Client: The target is Protein yippee-like, from Mesangiospermae: MAEVVGPRIYSCYNCRNHVCLHDDIISKAFQGRHGRAFLFSHAMNIVVGPKEDRQLMTGLHTVADIYCGDCREVLGWKYERAYEETQKYKEGKFIFEKSKITKENW

The starting minibinder is: SKIERELMKFMLEKILEISKKVNGIESMDDAQKFLVQKYSKEAKKKFPGYDEIIEKVAKYLEKEFAKFFSLEGFIAALEKLLQ

The two are predicted to dock like this:
Amino acid sequence: MAEVVGPRIYSCYNCRNHVCLHDDIISKAFQGRHGRAFLFSHAMNIVVGPKEDRQLMTGLHTVADIYCGDCREVLGWKYERAYEETQKYKEGKFIFEKSKITKENW
Amino acid sequence: SKIERELMKFMLEKILEISKKVNGIESMDDAQKFLVQKYSKEAKKKFPGYDEIIEKVAKYLEKEFAKFFSLEGFIAALEKLLQ
């Protein structure tokens, strides 16, 4: 009989609040000036901050920082809008910085 | 060739300008490919009749850019290529 294994959870590095799932990773290839980041299709138990426009290498985007719902640490950002057609796959998706999340019991 | 150098300079200057203005994290691979494709199209408009040479330059740049995985390293490489 195969055992049922629950979802692989990432938690906030600071307070262990559950914020995203390993199975929701779209890409592990994001990075910038401060380290690696993972693109996720969903996020939980977070607060979306103010929208701001950023000129990225791939054009104008509207983004918002995301905060842990419990401890309010900044964990990454949400892509609110991408103005280049080739970049629209990011819309509604979440970046979590690798250093801001940790595996929860897996 | 002289035209290859002029085309490369045009594309590199545009890519460097944008790279210095960014303020966010990206997939560097996606960003590098996007910029080369965008400015190869602009080069084809500015230098009509040179499409094949422009594509040759674009392929060379994609290969060279793939060696760099950080924004800082990429900017340094662009500046070196422009010298």
């Amino acid at each position: 009989m195969a055992e049922v294994v629950g979802p692989r959870i990432y938690s906030c590095y600071n307070c262990r609040n559950h914020v995203c799932l390993h199975d929701d990773i779209i890409s592990k290839a994001f990075q910038g000036r401060h380290g690696r980041a993972f693109l996720f299709s969903h996020a939980m138990n977070i607060v979306v901050g103010p929208k701001e426009d950023r000129q990225l290498m791939t054009g104008l985007h509207t983004v918002a920082d995301i905060y842990c719902g419990d401890c309010r640490e900044v964990l990454g950002w949400k892509y609110e809008r991408a103005y280049e057609e080739t970049q629209k796959y990011k819309e509604g998706k979440f970046i979590f910085e690798k250093s801001k999340i940790t595996k929860e019991n897996w | 060739s002289k035209i290859e150098r002029e085309l490369m300079k045009f594309m590199l200057e545009k890519i460097l300008e944008i790279s210095k203005k960014v303020n966010g994290i990206e997939s560097m691979d996606d960003a590098q490919k996007f910029l080369v494709q965008k400015y190869s199209k602009e080069a084809k408009k500015k230098f009509p009749g040179y499409d094949e040479i422009i594509e040759k330059v674009a392929k060379y740049l994609e290969k060279e850019f793939a060696k760099f995985f950080s924004l800082e390293g990429f900017i340094a490489a662009l500046e070196k290529l422009l010298q």

Consultant: Every structure and binding outcome here is a computational prediction, not a measurement.

Client: Would K20R in the binder count as an affinity-maturing swap?

Consultant: No, predicted affinity stays about flat. Lysine and arginine are both positive, and neither version of the first helix gives a reliable placement on the target. The starting design remains the incumbent, the best so far.

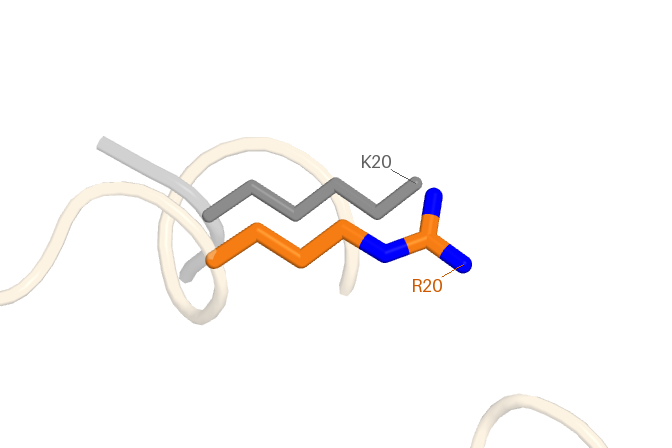
K20R, with no target residue near enough to draw; close-ups show old side chains in gray, new ones in orange and target residues in blue. In every panel, a dashed line is a polar contact in that particular model; only those that persist from model to model count as bonds in the text.

Client: Tell me what N23S+I25G+F34I+F69L does to affinity.

Consultant: It raises predicted affinity and becomes the incumbent. A definite pose emerges. The binder's Gly25, in a loop, hydrogen-bonds through its backbone to the target's Gln31 backbone, Tyr79 and Lys90, an approach perhaps eased by losing a side chain. Ile34, in the binder's second helix, rests on target Met57 and Thr58. In the binder's loops, Leu69 meets target Ala29 and Arg36, while Ser23 only grazes the surface. No single swap can take the credit.

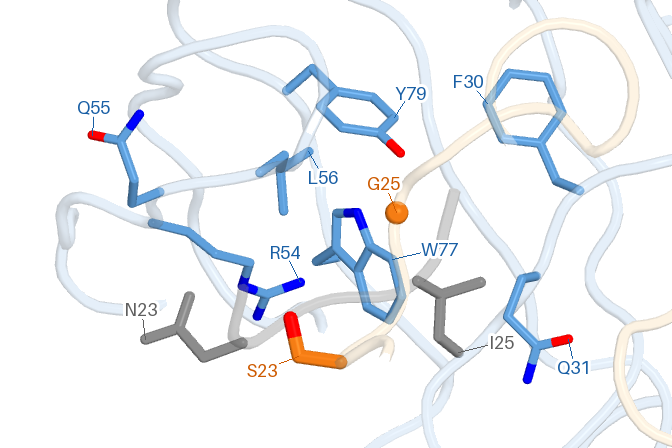
I25G and N23S, with target Phe30, Gln31, Leu56, Trp77 and Tyr79.

Client: Is the A31M variant a stronger or weaker binder than the incumbent?

Consultant: Stronger, by prediction, so it is kept. Alanine in the binder's second helix hardly reaches target Met57, whereas methionine packs against it. That longer hydrophobic contact probably outweighs the binder's Val22 losing touch with the same residue.

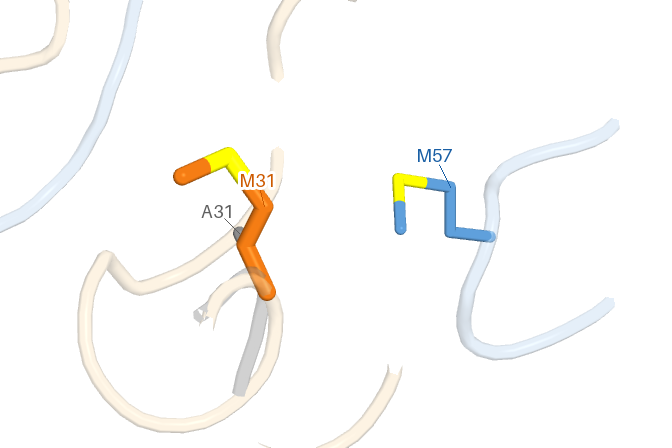
A31M, with target Met57.

Client: Which better describes S27V, a stronger binder or a weaker one?

Consultant: A far weaker one in the predictions, so it is dropped. The binder's Ser27 lies against target Phe30, just before the second helix, and with valine no dependable pose remains. A small polar residue may suit this junction better than a branched hydrophobe.

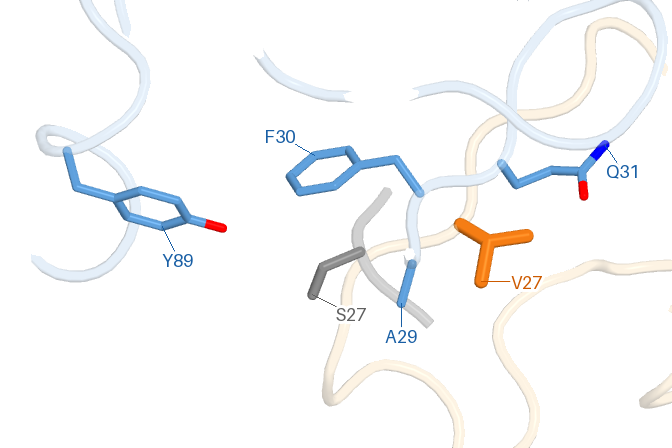
S27V laid onto the earlier pose, with target Ala29, Phe30, Gln31 and Tyr89.

Client: Does I34R+L35F+L69M+L71E mature affinity?

Consultant: No, it sharply erodes predicted affinity, and the incumbent stays. The binder's Ile34 and Leu35 cover target Met57, Leu71 in its fourth helix holds target Gln31, and Leu69 makes only glancing contact. The variant has no settled pose. Putting charges at two hydrophobic contacts is a plausible cause, though the swaps are not separated.

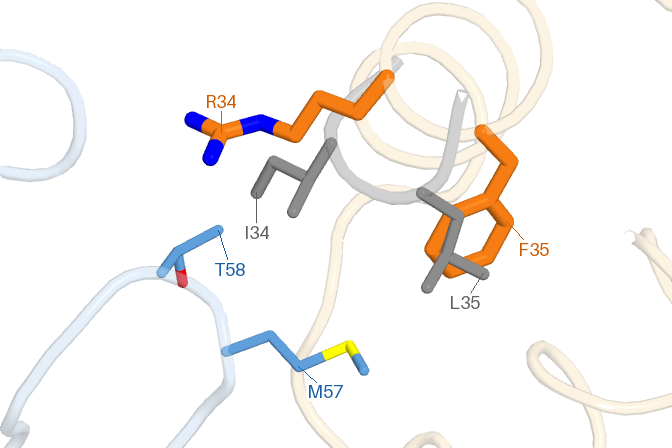
I34R and L35F, with target Met57 and Thr58.

Client: What does E26L+D30H do to affinity?

Consultant: It greatly lowers predicted affinity and is discarded. The binder's loop residue Glu26 hydrogen-bonds to target Thr58 and the backbone of Met57 and Thr58, while its helical Asp30 bonds to target Gln87. Leucine cannot make such side-chain bonds, which may explain why the pose becomes uncertain, but histidine could contribute too.

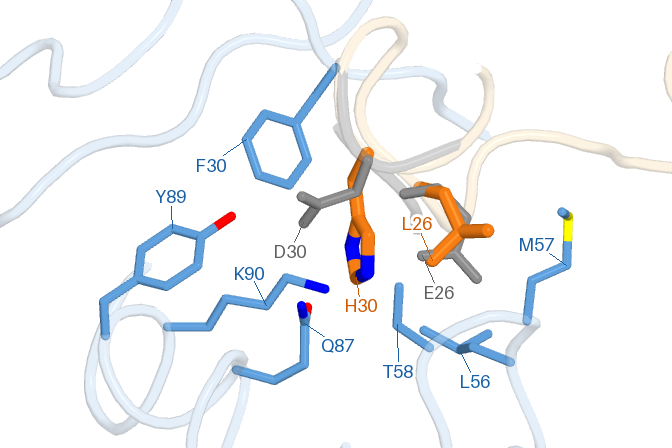
E26L and D30H laid onto the earlier pose, with target Met57, Thr58, Gln87 and Lys90.

Client: Is S23F+G25E stronger or weaker than the incumbent?

Consultant: Much weaker, as modelled, with no reliable pose, so it is left behind. The binder's Ser23 only brushes target Arg33, but Gly25 brings its backbone up to target Gln31, Tyr79 and Lys90. I suspect a side chain there obstructs that approach, although the bulky phenylalanine may also interfere.

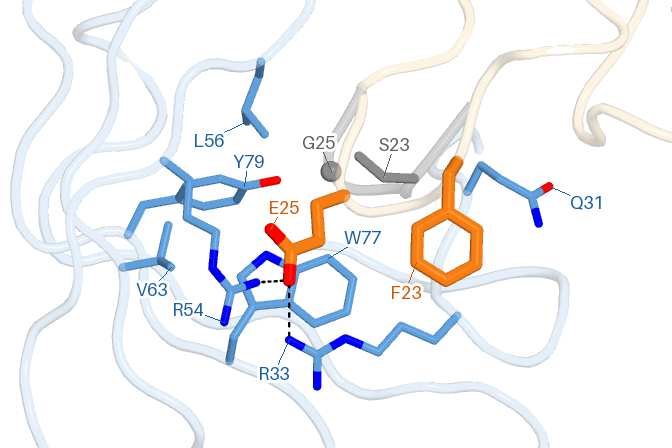
G25E and S23F, with target Gln31, Arg33, Trp77 and Tyr79.

Client: Which describes S27D+M28Y+M31A, stronger or weaker?

Consultant: Far weaker in prediction, and the incumbent holds. Binder Ser27, Met28 and Met31 sit against target Phe30, Ala29 and Met57 respectively, and the variant cannot be placed with confidence. Returning to Ala31 undoes an earlier gain, yet alanine allowed a pose before, so the added charge or the rigid ring probably matters as well.

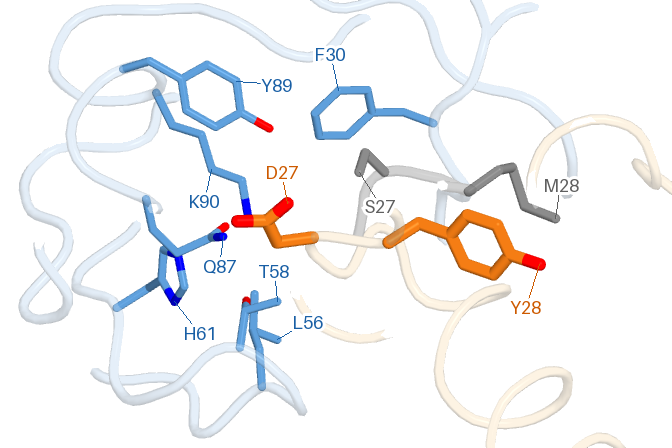
S27D and M28Y laid onto the earlier pose, with target Phe30, Thr58, Tyr89 and Lys90.

Client: Would G24V+E26N+S27M be affinity-maturing?

Consultant: No, predicted affinity drops steeply, and it is set aside. The binder's Gly24 skims target Gln31, Gly32, Leu56 and Trp77, beside the hydrogen bonds of Glu26 and the packing of Ser27. Enlarging two small residues and removing the acid leaves no clear pose, perhaps because the loop stops fitting.

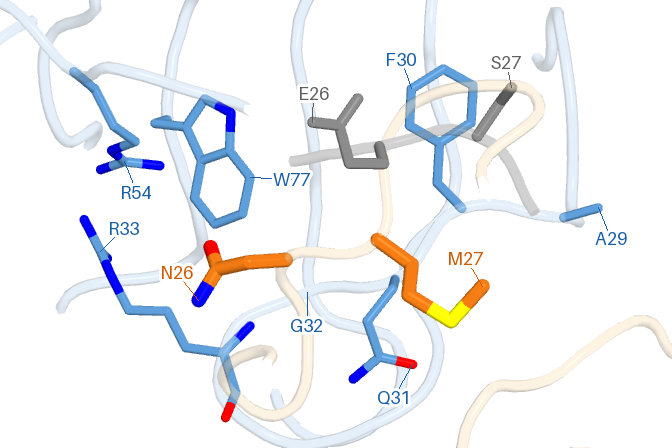
E26N and S27M laid onto the earlier pose, with target Phe30, Gln31, Gly32 and Trp77.

Client: Tell me how K20R+A43F affects affinity.

Consultant: It raises predicted affinity and is carried forward. These positions, in the binder's first and second helices, make no lasting target contact before or after. Elsewhere, binder Met28 gains target Phe30 and Ser70 gains Gly35, while binder Ile34 loses target Thr58 and Leu35 loses Met57. That exchange does not clearly explain the gain. K20R alone was neutral, but in a design without a firm pose, so I cannot credit A43F alone.

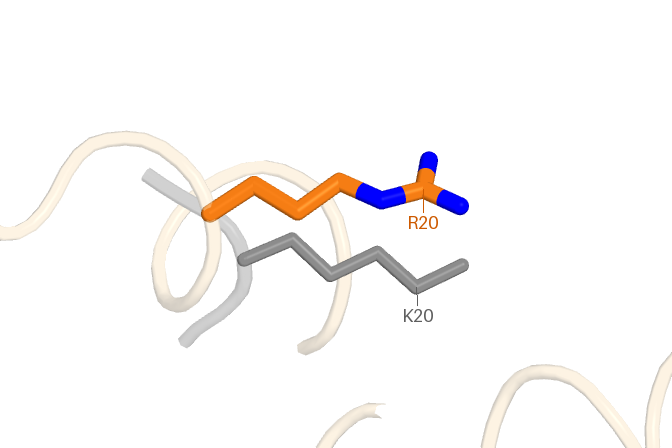
K20R, with no target residue close enough to show.

Client: Is M28V a stronger or weaker binder?

Consultant: Far weaker, the predictions say, so methionine stays. At the start of the binder's second helix, valine keeps the backbone bond to target Ala29 and the packing on Ala29 and Phe30, but misses Gln31. Binder Met31 and Ser70 also lose contacts, though Ile34 and Leu35 regain theirs. Methionine's flexible reach seems to seat the helix better.

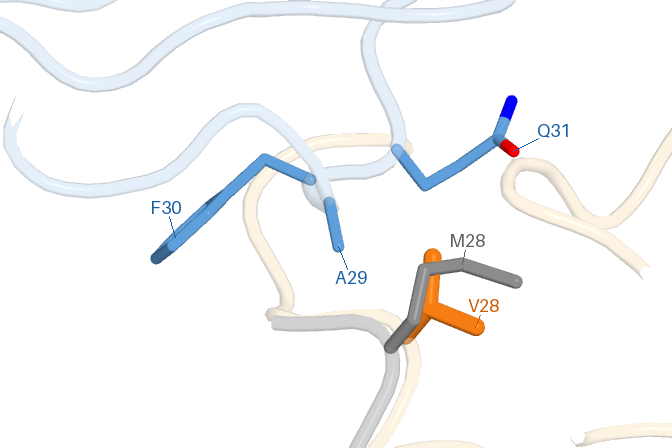
M28V, with target Ala29, Phe30 and Gln31.

Client: Which fits V57F better, stronger or weaker?

Consultant: Stronger, as computed, and it becomes the incumbent. Neither valine nor phenylalanine at this spot in the binder's third helix stays in contact with the target. The ring might improve the binder's own packing, but the contacts offer no explanation.

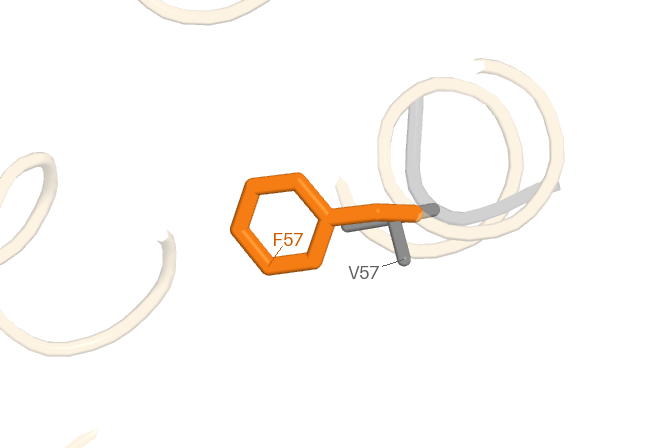
V57F, with no target residue within drawing range.

Client: Would you call G24I affinity-maturing?

Consultant: No, it heavily erodes predicted affinity, so glycine stays. The binder's Gly24 lightly touches several target residues, whereas isoleucine packs on Gly32, Arg33 and Trp77. Binder Ser23 and Glu26 gain contacts too, while Met28 loses target Phe30. Added contact is no guarantee: a branched residue may strain a loop shape that glycine adopts easily.

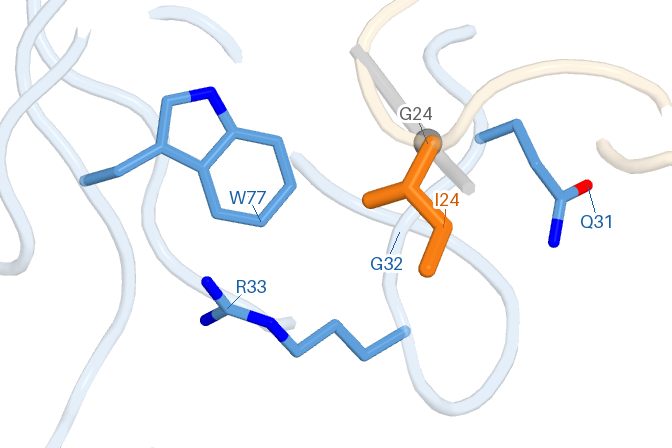
G24I, with target Gln31, Gly32, Arg33 and Trp77.

Client: What happens to affinity with E26D+L69K+L71I?

Consultant: Predicted affinity rises, and this is the new incumbent. The binder's shorter Asp26 keeps the bonds to the backbone of target Gln31 and Met57, and adds hydrogen bonds with Thr58 and a salt bridge to Lys90. Binder Ile71 holds target Gln31 as leucine did, and Ile34 regains target Thr58. Binder Lys69 still packs on target Arg36, despite the like charges. Aspartate is the likeliest contributor, but no step isolates it.

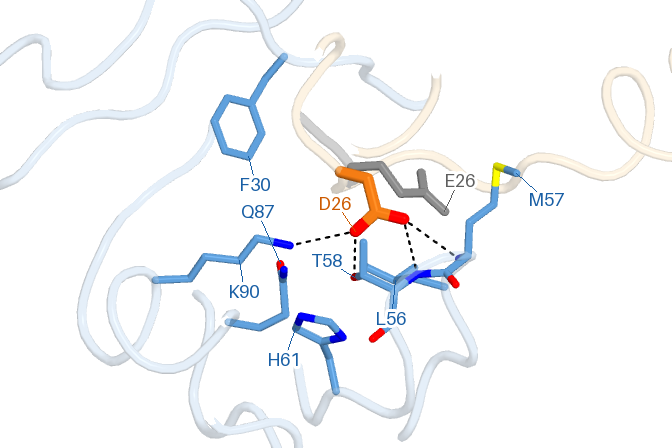
E26D, with target Leu56, Met57, Thr58 and Lys90.

Client: Is G24V+G25D+M28Y+E72S stronger or weaker than the incumbent?

Consultant: Much weaker by prediction, with no trustworthy pose, and it is not kept. It replaces both glycines in the binder's contact loop, the well-packed Met28, and Glu72, which hydrogen-bonds from the fourth helix to target Gln31 and the Gly35 backbone. Crowding of the loop would fit earlier steps, but any of these swaps could share the blame.

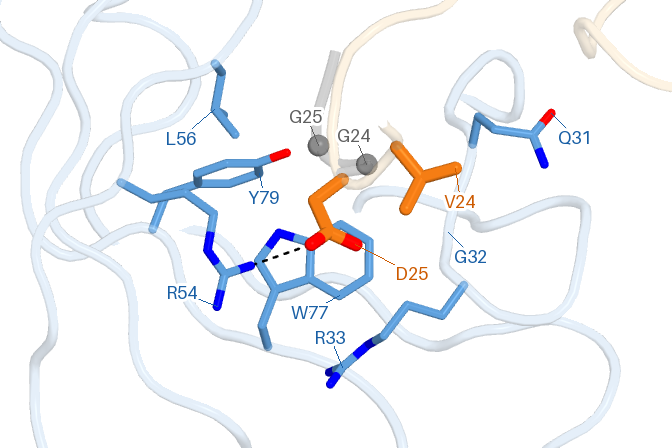
G25D and G24V, with target Gln31, Gly32, Trp77 and Tyr79.

Client: Which describes D30Q, a stronger binder or a weaker one?

Consultant: Neither; it is predicted to bind about equally, so aspartate stays. In the binder's second helix, glutamine preserves both the packing on target Thr58 and the hydrogen bond to Gln87. The negative charge appears dispensable here.

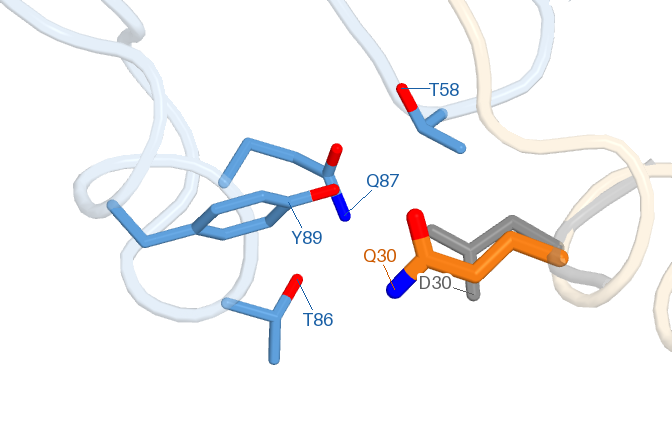
D30Q, with target Thr58, Thr86, Gln87 and Tyr89.

Client: Would M31F+S70A+E72P mature affinity?

Consultant: No, predicted affinity falls a long way, and the incumbent stands. The binder's Phe31 keeps target Met57 but loses Gln31, which binder Met28 also releases. At binder position 70, alanine touches target Arg36 where serine touched Gly35. Binder Pro72 rests on Gly35 but gives up glutamate's hydrogen bonds and its packing on target His34. A looser hold around target Gln31 may be the combined cost.

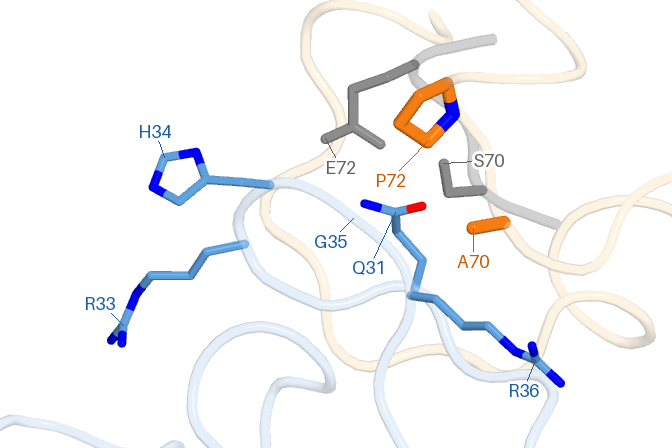
E72P and S70A, with target Gln31, His34, Gly35 and Arg36.

Client: Which design is best overall?

Consultant: The incumbent established by E26D+L69K+L71I, which has a confidently modelled interface and is predicted to bind far better than the start: SKIERELMKFMLEKILEISRKVSGGDSMDDMQKILVQKYSKEFKKKFPGYDEIIEKFAKYLEKEFAKFKSIEGFIAALEKLLQ

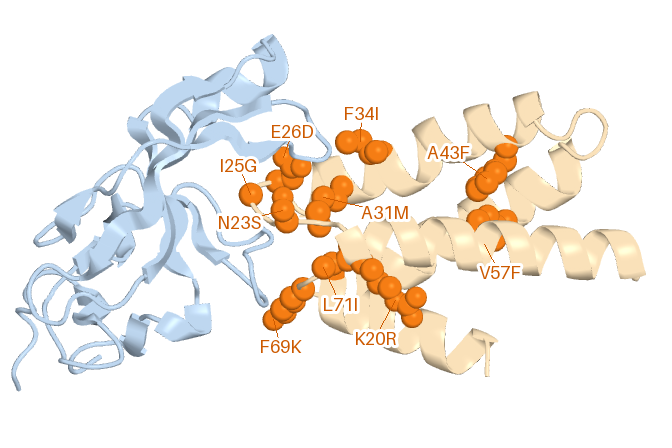
The whole final complex, with the target pale blue, the binder pale orange and side chains that differ from the start as orange spheres.

Client: What does this target want from a binder?

Consultant: The predictions favor a compact loop lying along target Gln31. That means glycine at binder positions 24 and 25, a short acid at 26 to reach target Met57, Thr58 and Lys90, and serine at 27 against target Phe30.

In the binder's second helix, they favor flexible methionines at 28 and 31, with Ile34 and Leu35 joining Met31 around target Met57. Binder position 30 takes either aspartate or glutamine as a hydrogen-bonding partner for target Gln87. A second patch uses the binder's Ser70, an aliphatic residue at 71 and Glu72 to hold the target loop from Gln31 to Gly35, while 69 accepts leucine or lysine. The binder's Phe57 helps without a steady target contact, as does the pair Arg20 and Phe43.

The clearest things to avoid are branched hydrophobes at binder positions 24 and 27, and shortening Met28 to valine. On the less certain evidence of combined swaps, the predictions also disfavor a side chain at 25, charges at 34 and 71, and removing the acids at 26 and 72.